Engineer: The starting design is a nanobody against a MarR family transcriptional regulator from the TACK group, with each chain numbered sequentially.

Target: MNTLPPRHPLEQALKTYQHIRVVKTLAEHGKPATKYALAKFTGLSLQRLDKILRELITQRWVNRHSTTPPKYSLNKDNQMLGKFLTFLSEANYLTMGEWVEDRGVG

Starting nanobody: QVQLQESGGGLVQAGGSLRLSCAASGTTFEFISMGWYRQAPGKERELVAGITNRGNTDYADSVKSRFTISRDNAKNTVYLQMNSLKPEDTAVYYCAARSVFDLGKPYWGQGTQVTVSS

A model of the two together, with the target as the first chain:
């Protein structure tokens, strides 16, 4: 009888490059996003994306919001995720939006 | 959620110095990158200096060697030391913050006026 060793929560959240891509997309988008928007930004099928989101929700990296349609965002209370995003930022993997709000002359 | 409190602006003669402060609250400072932007009347807002949550810095060419950005994680505060000030540095200076969780839109302070007289 042979069983695979249990996966660490980090291995579950980072299971494939597509998991990393979904996390990156959510960070760069910066607000809750529908599954359709995420599929458009990542190039993933809705079926594949649904599986990845369920896995990320199970690991408490992603929150699902009960809107219609549902929206997804990163769990800002997850310390491991915050440290991972910091690493991604230092690796120049994340793109910051260049958005300048007009605050008037002051 | 994120609240930014700026201080340290004012009137100063050309060649003088000022230190701006920006205290952040309402989120985990460890995951916040911060920066200073400025906007003069009739001009677009521009990045002056930025510091990542790990302390890596970046500066606009126009302020290199004269301005220094730093952070004090114990006080949840970022500083902009401005030396050798010129009249063209006159602007409203805005503190901005970005969380690694939310890179799409920065959080902004209300701004502080810096006026450099000739």

How does it sit?

Analyst: Every structure and outcome here is computed, not measured. CDR1 and CDR2 meet the target helix bearing G82, K83, T86 and E90. CDR3 lies against that helix too, and reaches the target's A27 to G30, L74 to K76, and L94 to W99.

Engineer: Binder L103 touches target L94 and M96, and its backbone hydrogen-bonds to A27 and G97. How does L103G bind?

Analyst: About as tightly as the starting design, by prediction. The pose shifts, and glycine keeps only the A27 bond. That bond needs no side chain, which may explain the tolerance. Leucine stays.

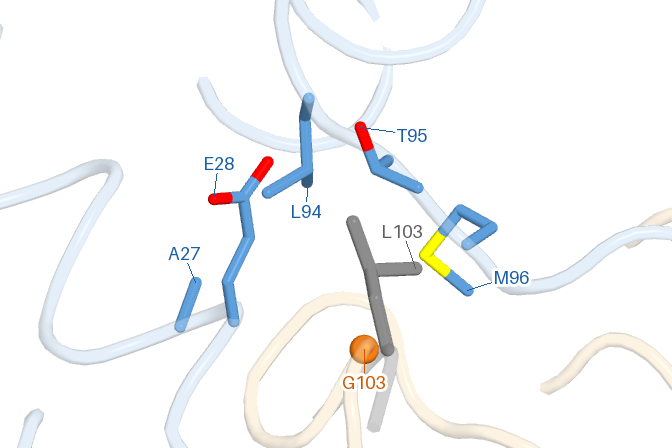
L103G near target A27, L94 and M96, with the old side chain gray, the new one orange and target residues blue. Each close-up shows one of several predicted models, with close polar atoms joined by dashes; the text counts only contacts that most of the models share.

Engineer: Binder F31 rests on target Q79, G82 and K83. What does F31N do?

Analyst: It is predicted to underperform the start by a wide margin, and no reliable pose emerges. Glycine leaves a flat patch on a helix, which a ring presumably covers better than a small polar amide.

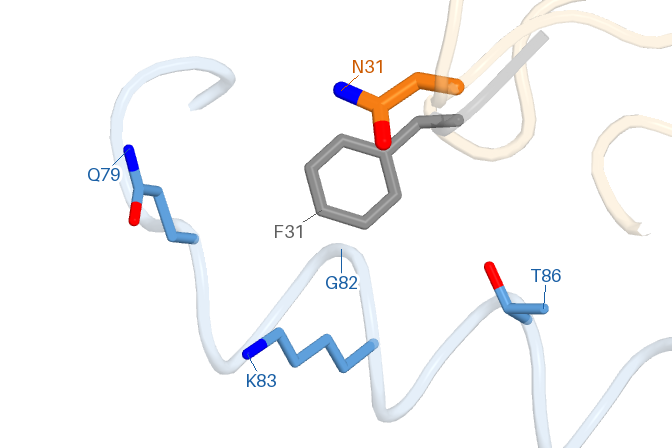
F31N beside target Q79, G82 and K83.

Engineer: Binder F101 contacts target L74, N75, K76, L81, G82 and L85. Could F101V boost predicted binding?

Analyst: No, it is predicted to reduce binding sharply, and the placement becomes uncertain. Valine is hydrophobic, but may be too short to span this site.

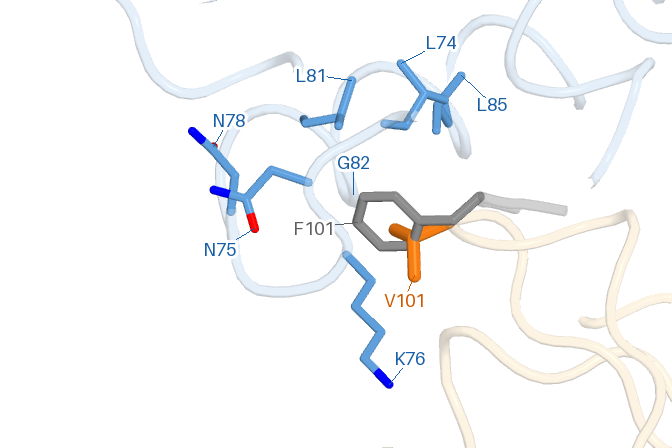
F101V among target L74, K76, L81 and L85.

Engineer: Binder D102 touches target G30 and forms a salt bridge with K76. Where does D102S land?

Analyst: On par with the start in the predictions. Serine keeps the G30 contact without the bridge, suggesting that aspartate's charge pairing adds little. The starting design remains the working design.

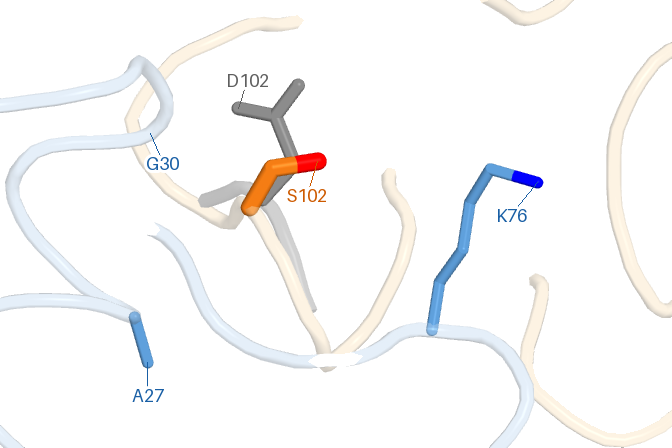
D102S near target G30 and K76.

Engineer: Back to binder F101, set against target L81, L85 and their neighbors. How does F101M bind?

Analyst: More weakly than the working design, the prediction says. Methionine reaches K76, L81 and L85 but misses L74, N75 and G82. A flexible chain seems an incomplete substitute for a broad ring.

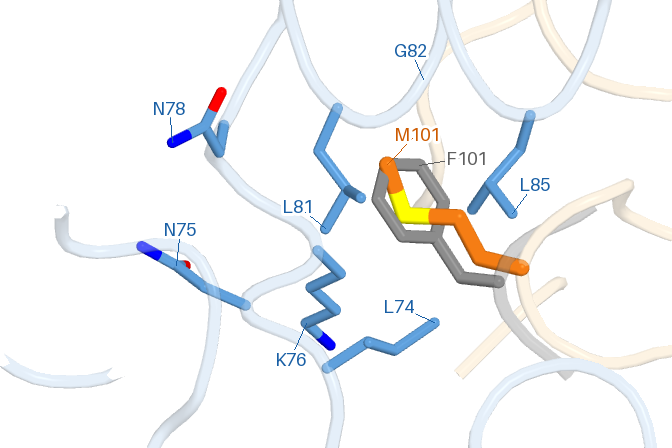
F101M among target K76, L81, G82 and L85.

Engineer: What is the effect of D102E, at the binder aspartate that pairs with target K76?

Analyst: It is expected to outperform the working design, and takes its place. Glutamate keeps the bridge and G30 contact while also lying against K76. Binder G104 gains a backbone hydrogen bond to target E28, and binder K105 meets G30. The extra methylene may let the loop settle better.

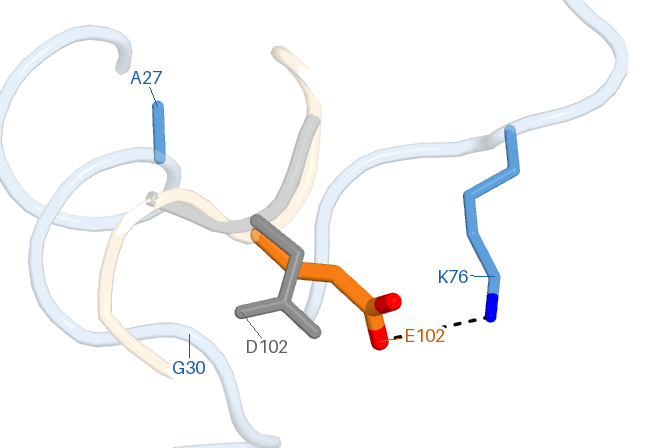
D102E with target A27, G30 and K76.

Engineer: Binder F31 and F101 both touch target G82, and binder N53 hydrogen-bonds to T86. Could F31Y+N53Q+F101S improve modelled binding?

Analyst: No, predicted binding falls steeply, with no dependable pose. Losing the ring at 101 is a plausible cause, given valine and methionine there, but the three mutations cannot be separated.

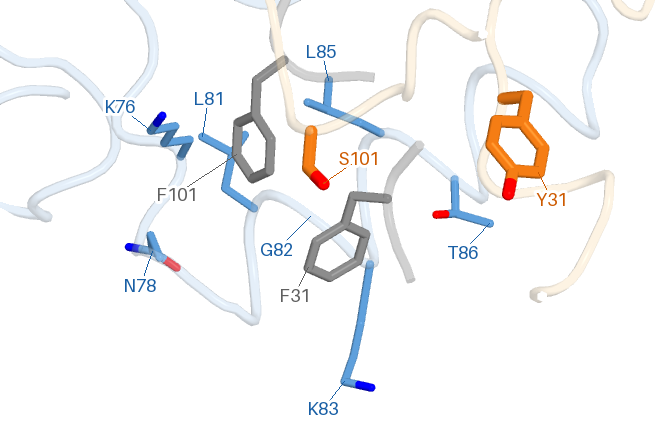
F101S and F31Y near target L81, G82, K83 and L85.

Engineer: Binder R54 touches target T86 and bridges to E90, N56 has no stable contact, and F101 sits against L81 and L85. Where does R54V+N56R+F101Y land?

Analyst: Above the working design in the predictions, so all three carry forward. V54 rests on E90 while R56 takes over the salt bridge. Y101 keeps the ring's contacts and adds hydrogen bonds to the backbone of target N78 and G82. Either the relocated charge or the hydroxyl could be helping.

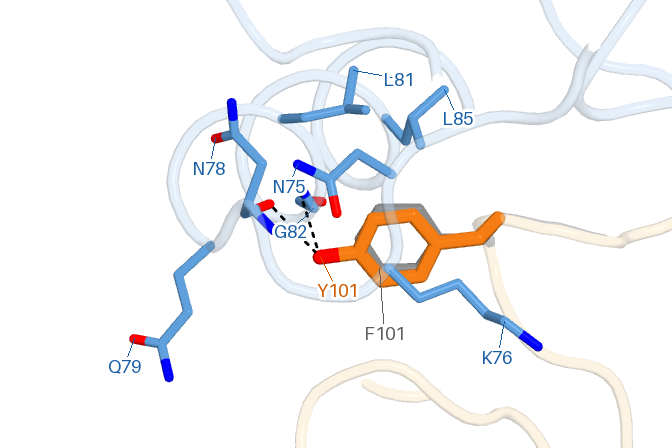
F101Y with target N78, L81, G82 and L85.

Engineer: Binder E30 pairs with target K83, R98 lies along M96, E98 and W99, and Y101 makes those backbone bonds. How does E30R+R98I+Y101F bind?

Analyst: It is expected to bind more weakly. Neither R30 nor I98 holds a lasting contact, and F101 packs without the hydrogen bonds. Putting a positive charge near K83 may hurt, though no mutation is isolated here.

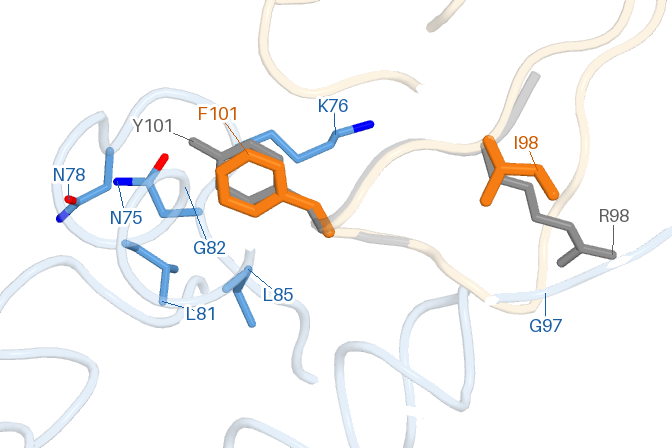
Y101F and R98I with target N78, G82, L85 and G97.

Engineer: Binder G104 shares a backbone hydrogen bond with target E28. How does G104F fare?

Analyst: As modelled, it underperforms the working design. The ring touches E28 and T95, but the bond disappears. Glycine may allow a close approach or backbone shape that phenylalanine cannot.

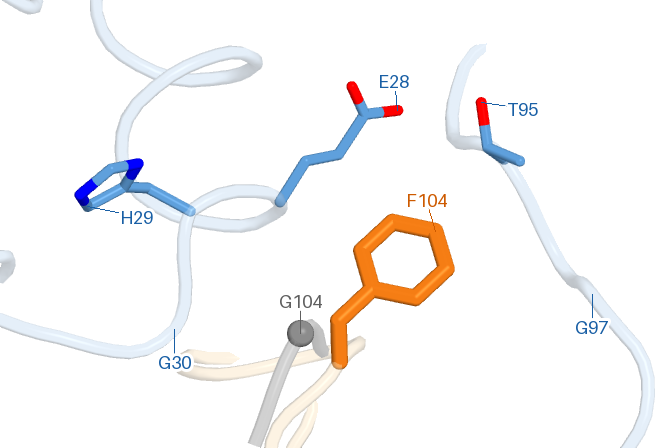
G104F near target E28 and T95.

Engineer: Binder R98 and L103 both touch target M96, while P106 now has no regular partner. Could R98V+L103D+P106F strengthen predicted binding?

Analyst: No, it is expected to weaken binding greatly, and yields no trustworthy pose. Aspartate would put a charge beside hydrophobic L94 and M96, which may cost more than glycine's missing side chain did. The other mutations could also contribute.

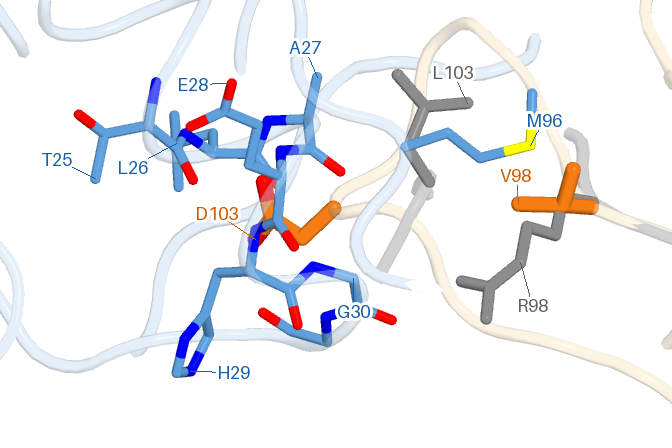
R98V and L103D, laid onto the earlier design's pose, near target A27, E28 and M96.

Engineer: Binder R98 contacts target M96, E98 and W99, hydrogen-bonding to the E98 backbone. Where does R98I alone land?

Analyst: Computed to be on par, so arginine stays. Isoleucine touches M96 and W99 without that bond, and binder T28 gains a hydrogen bond to target Q79. Arginine seems dispensable, which points toward E30R or Y101F in their earlier combination with R98I.

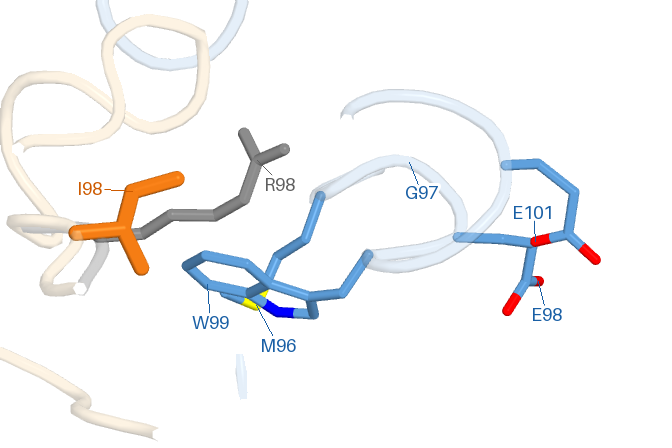
R98I beside target M96, E98 and W99.

Engineer: Binder F31 covers target Q79, G82 and K83, N53 bonds to T86, and R98 to E98. How does F31Y+N53D+R98K bind?

Analyst: Far more weakly than the working design, by prediction. Yet Y31 adds hydrogen bonds to Q79, D53 still bonds to T86, and K98 bonds to the backbone of M96 and E98. These contacts do not explain the drop.

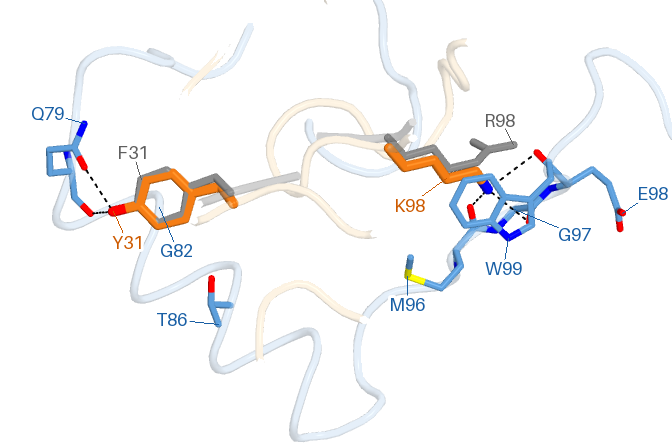
R98K and F31Y with target Q79, G82, M96 and E98.

Engineer: Binder K105 touches target G30. What does K105N do?

Analyst: It is predicted to match the working design. The pose shifts, and asparagine touches target G30 and K31. The positive charge appears unnecessary, but lysine is retained.

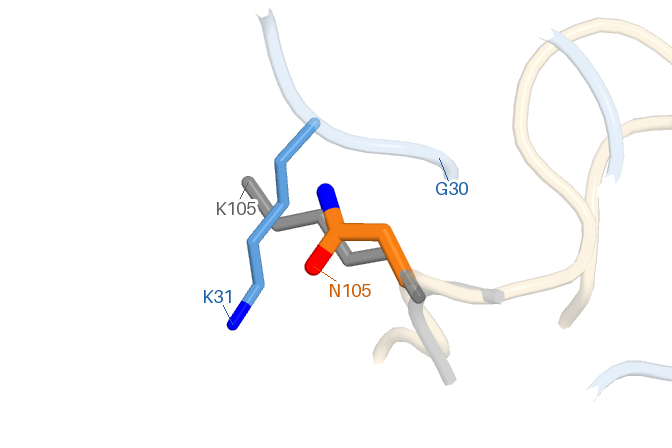
K105N beside target G30 and K31.

Engineer: Binder F31 sits over target G82, M34 has no persistent contact, and R98 lies along M96 to W99. Could F31D+M34A+R98T boost computed binding?

Analyst: No, a large loss is predicted, with no convincing pose. Removing the ring at 31 echoes F31N, although M34A might also disturb the nanobody's core, and R98T is not assessed alone.

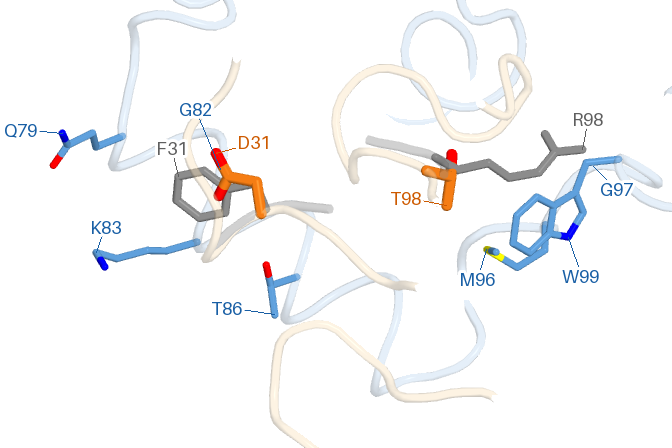
R98T and F31D with target G82, K83, M96 and W99.

Engineer: Binder S99 makes no consistent target contact. Where does S99T land?

Analyst: Level with the working design in the predictions, so it is not adopted. Threonine also stays clear of the target, likely explaining the indifference, though binder V100 picks up target G82.

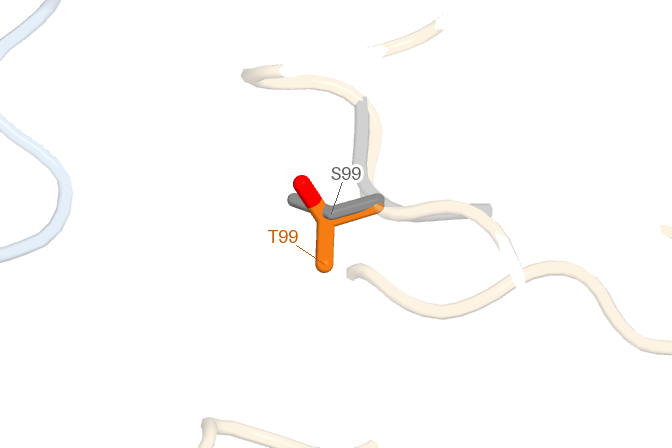
S99T, with no target residue close enough to draw.

Engineer: Which design is best overall?

Analyst: The one carrying R54V+N56R+D102E+F101Y. It is predicted to bind far better than the start, with moderate confidence in its interface.

Final nanobody: QVQLQESGGGLVQAGGSLRLSCAASGTTFEFISMGWYRQAPGKERELVAGITNVGRTDYADSVKSRFTISRDNAKNTVYLQMNSLKPEDTAVYYCAARSVYELGKPYWGQGTQVTVSS

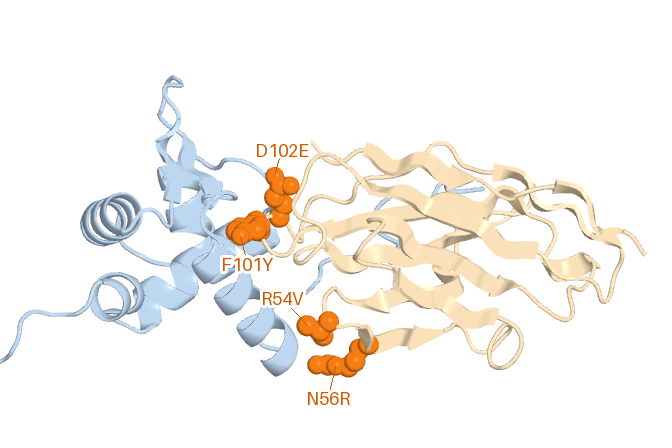
The final complex, with the target pale blue, the binder pale orange and side chains that differ from the start as orange spheres.

Engineer: What does this target want from a binder?

Analyst: The predictions favor two aromatic anchors around target G82: phenylalanine at binder 31, and a ring at 101, where the best design's tyrosine also bonds to the target backbone. They favor glutamate at 102 against target K76, and glycine at 104 beside E28. V54 with R56 suits target E90, though the evidence for that pair includes Y101. Binder E30 facing K83 and N53 facing T86 seem worth keeping, but neither is changed alone.

Binder positions 98, 99, 103 and 105 each tolerate the single mutation tried. The predictions argue against nonaromatic replacements at 31 or 101, bulk at 104 and, more tentatively, positive charge at 30 or negative charge at 103.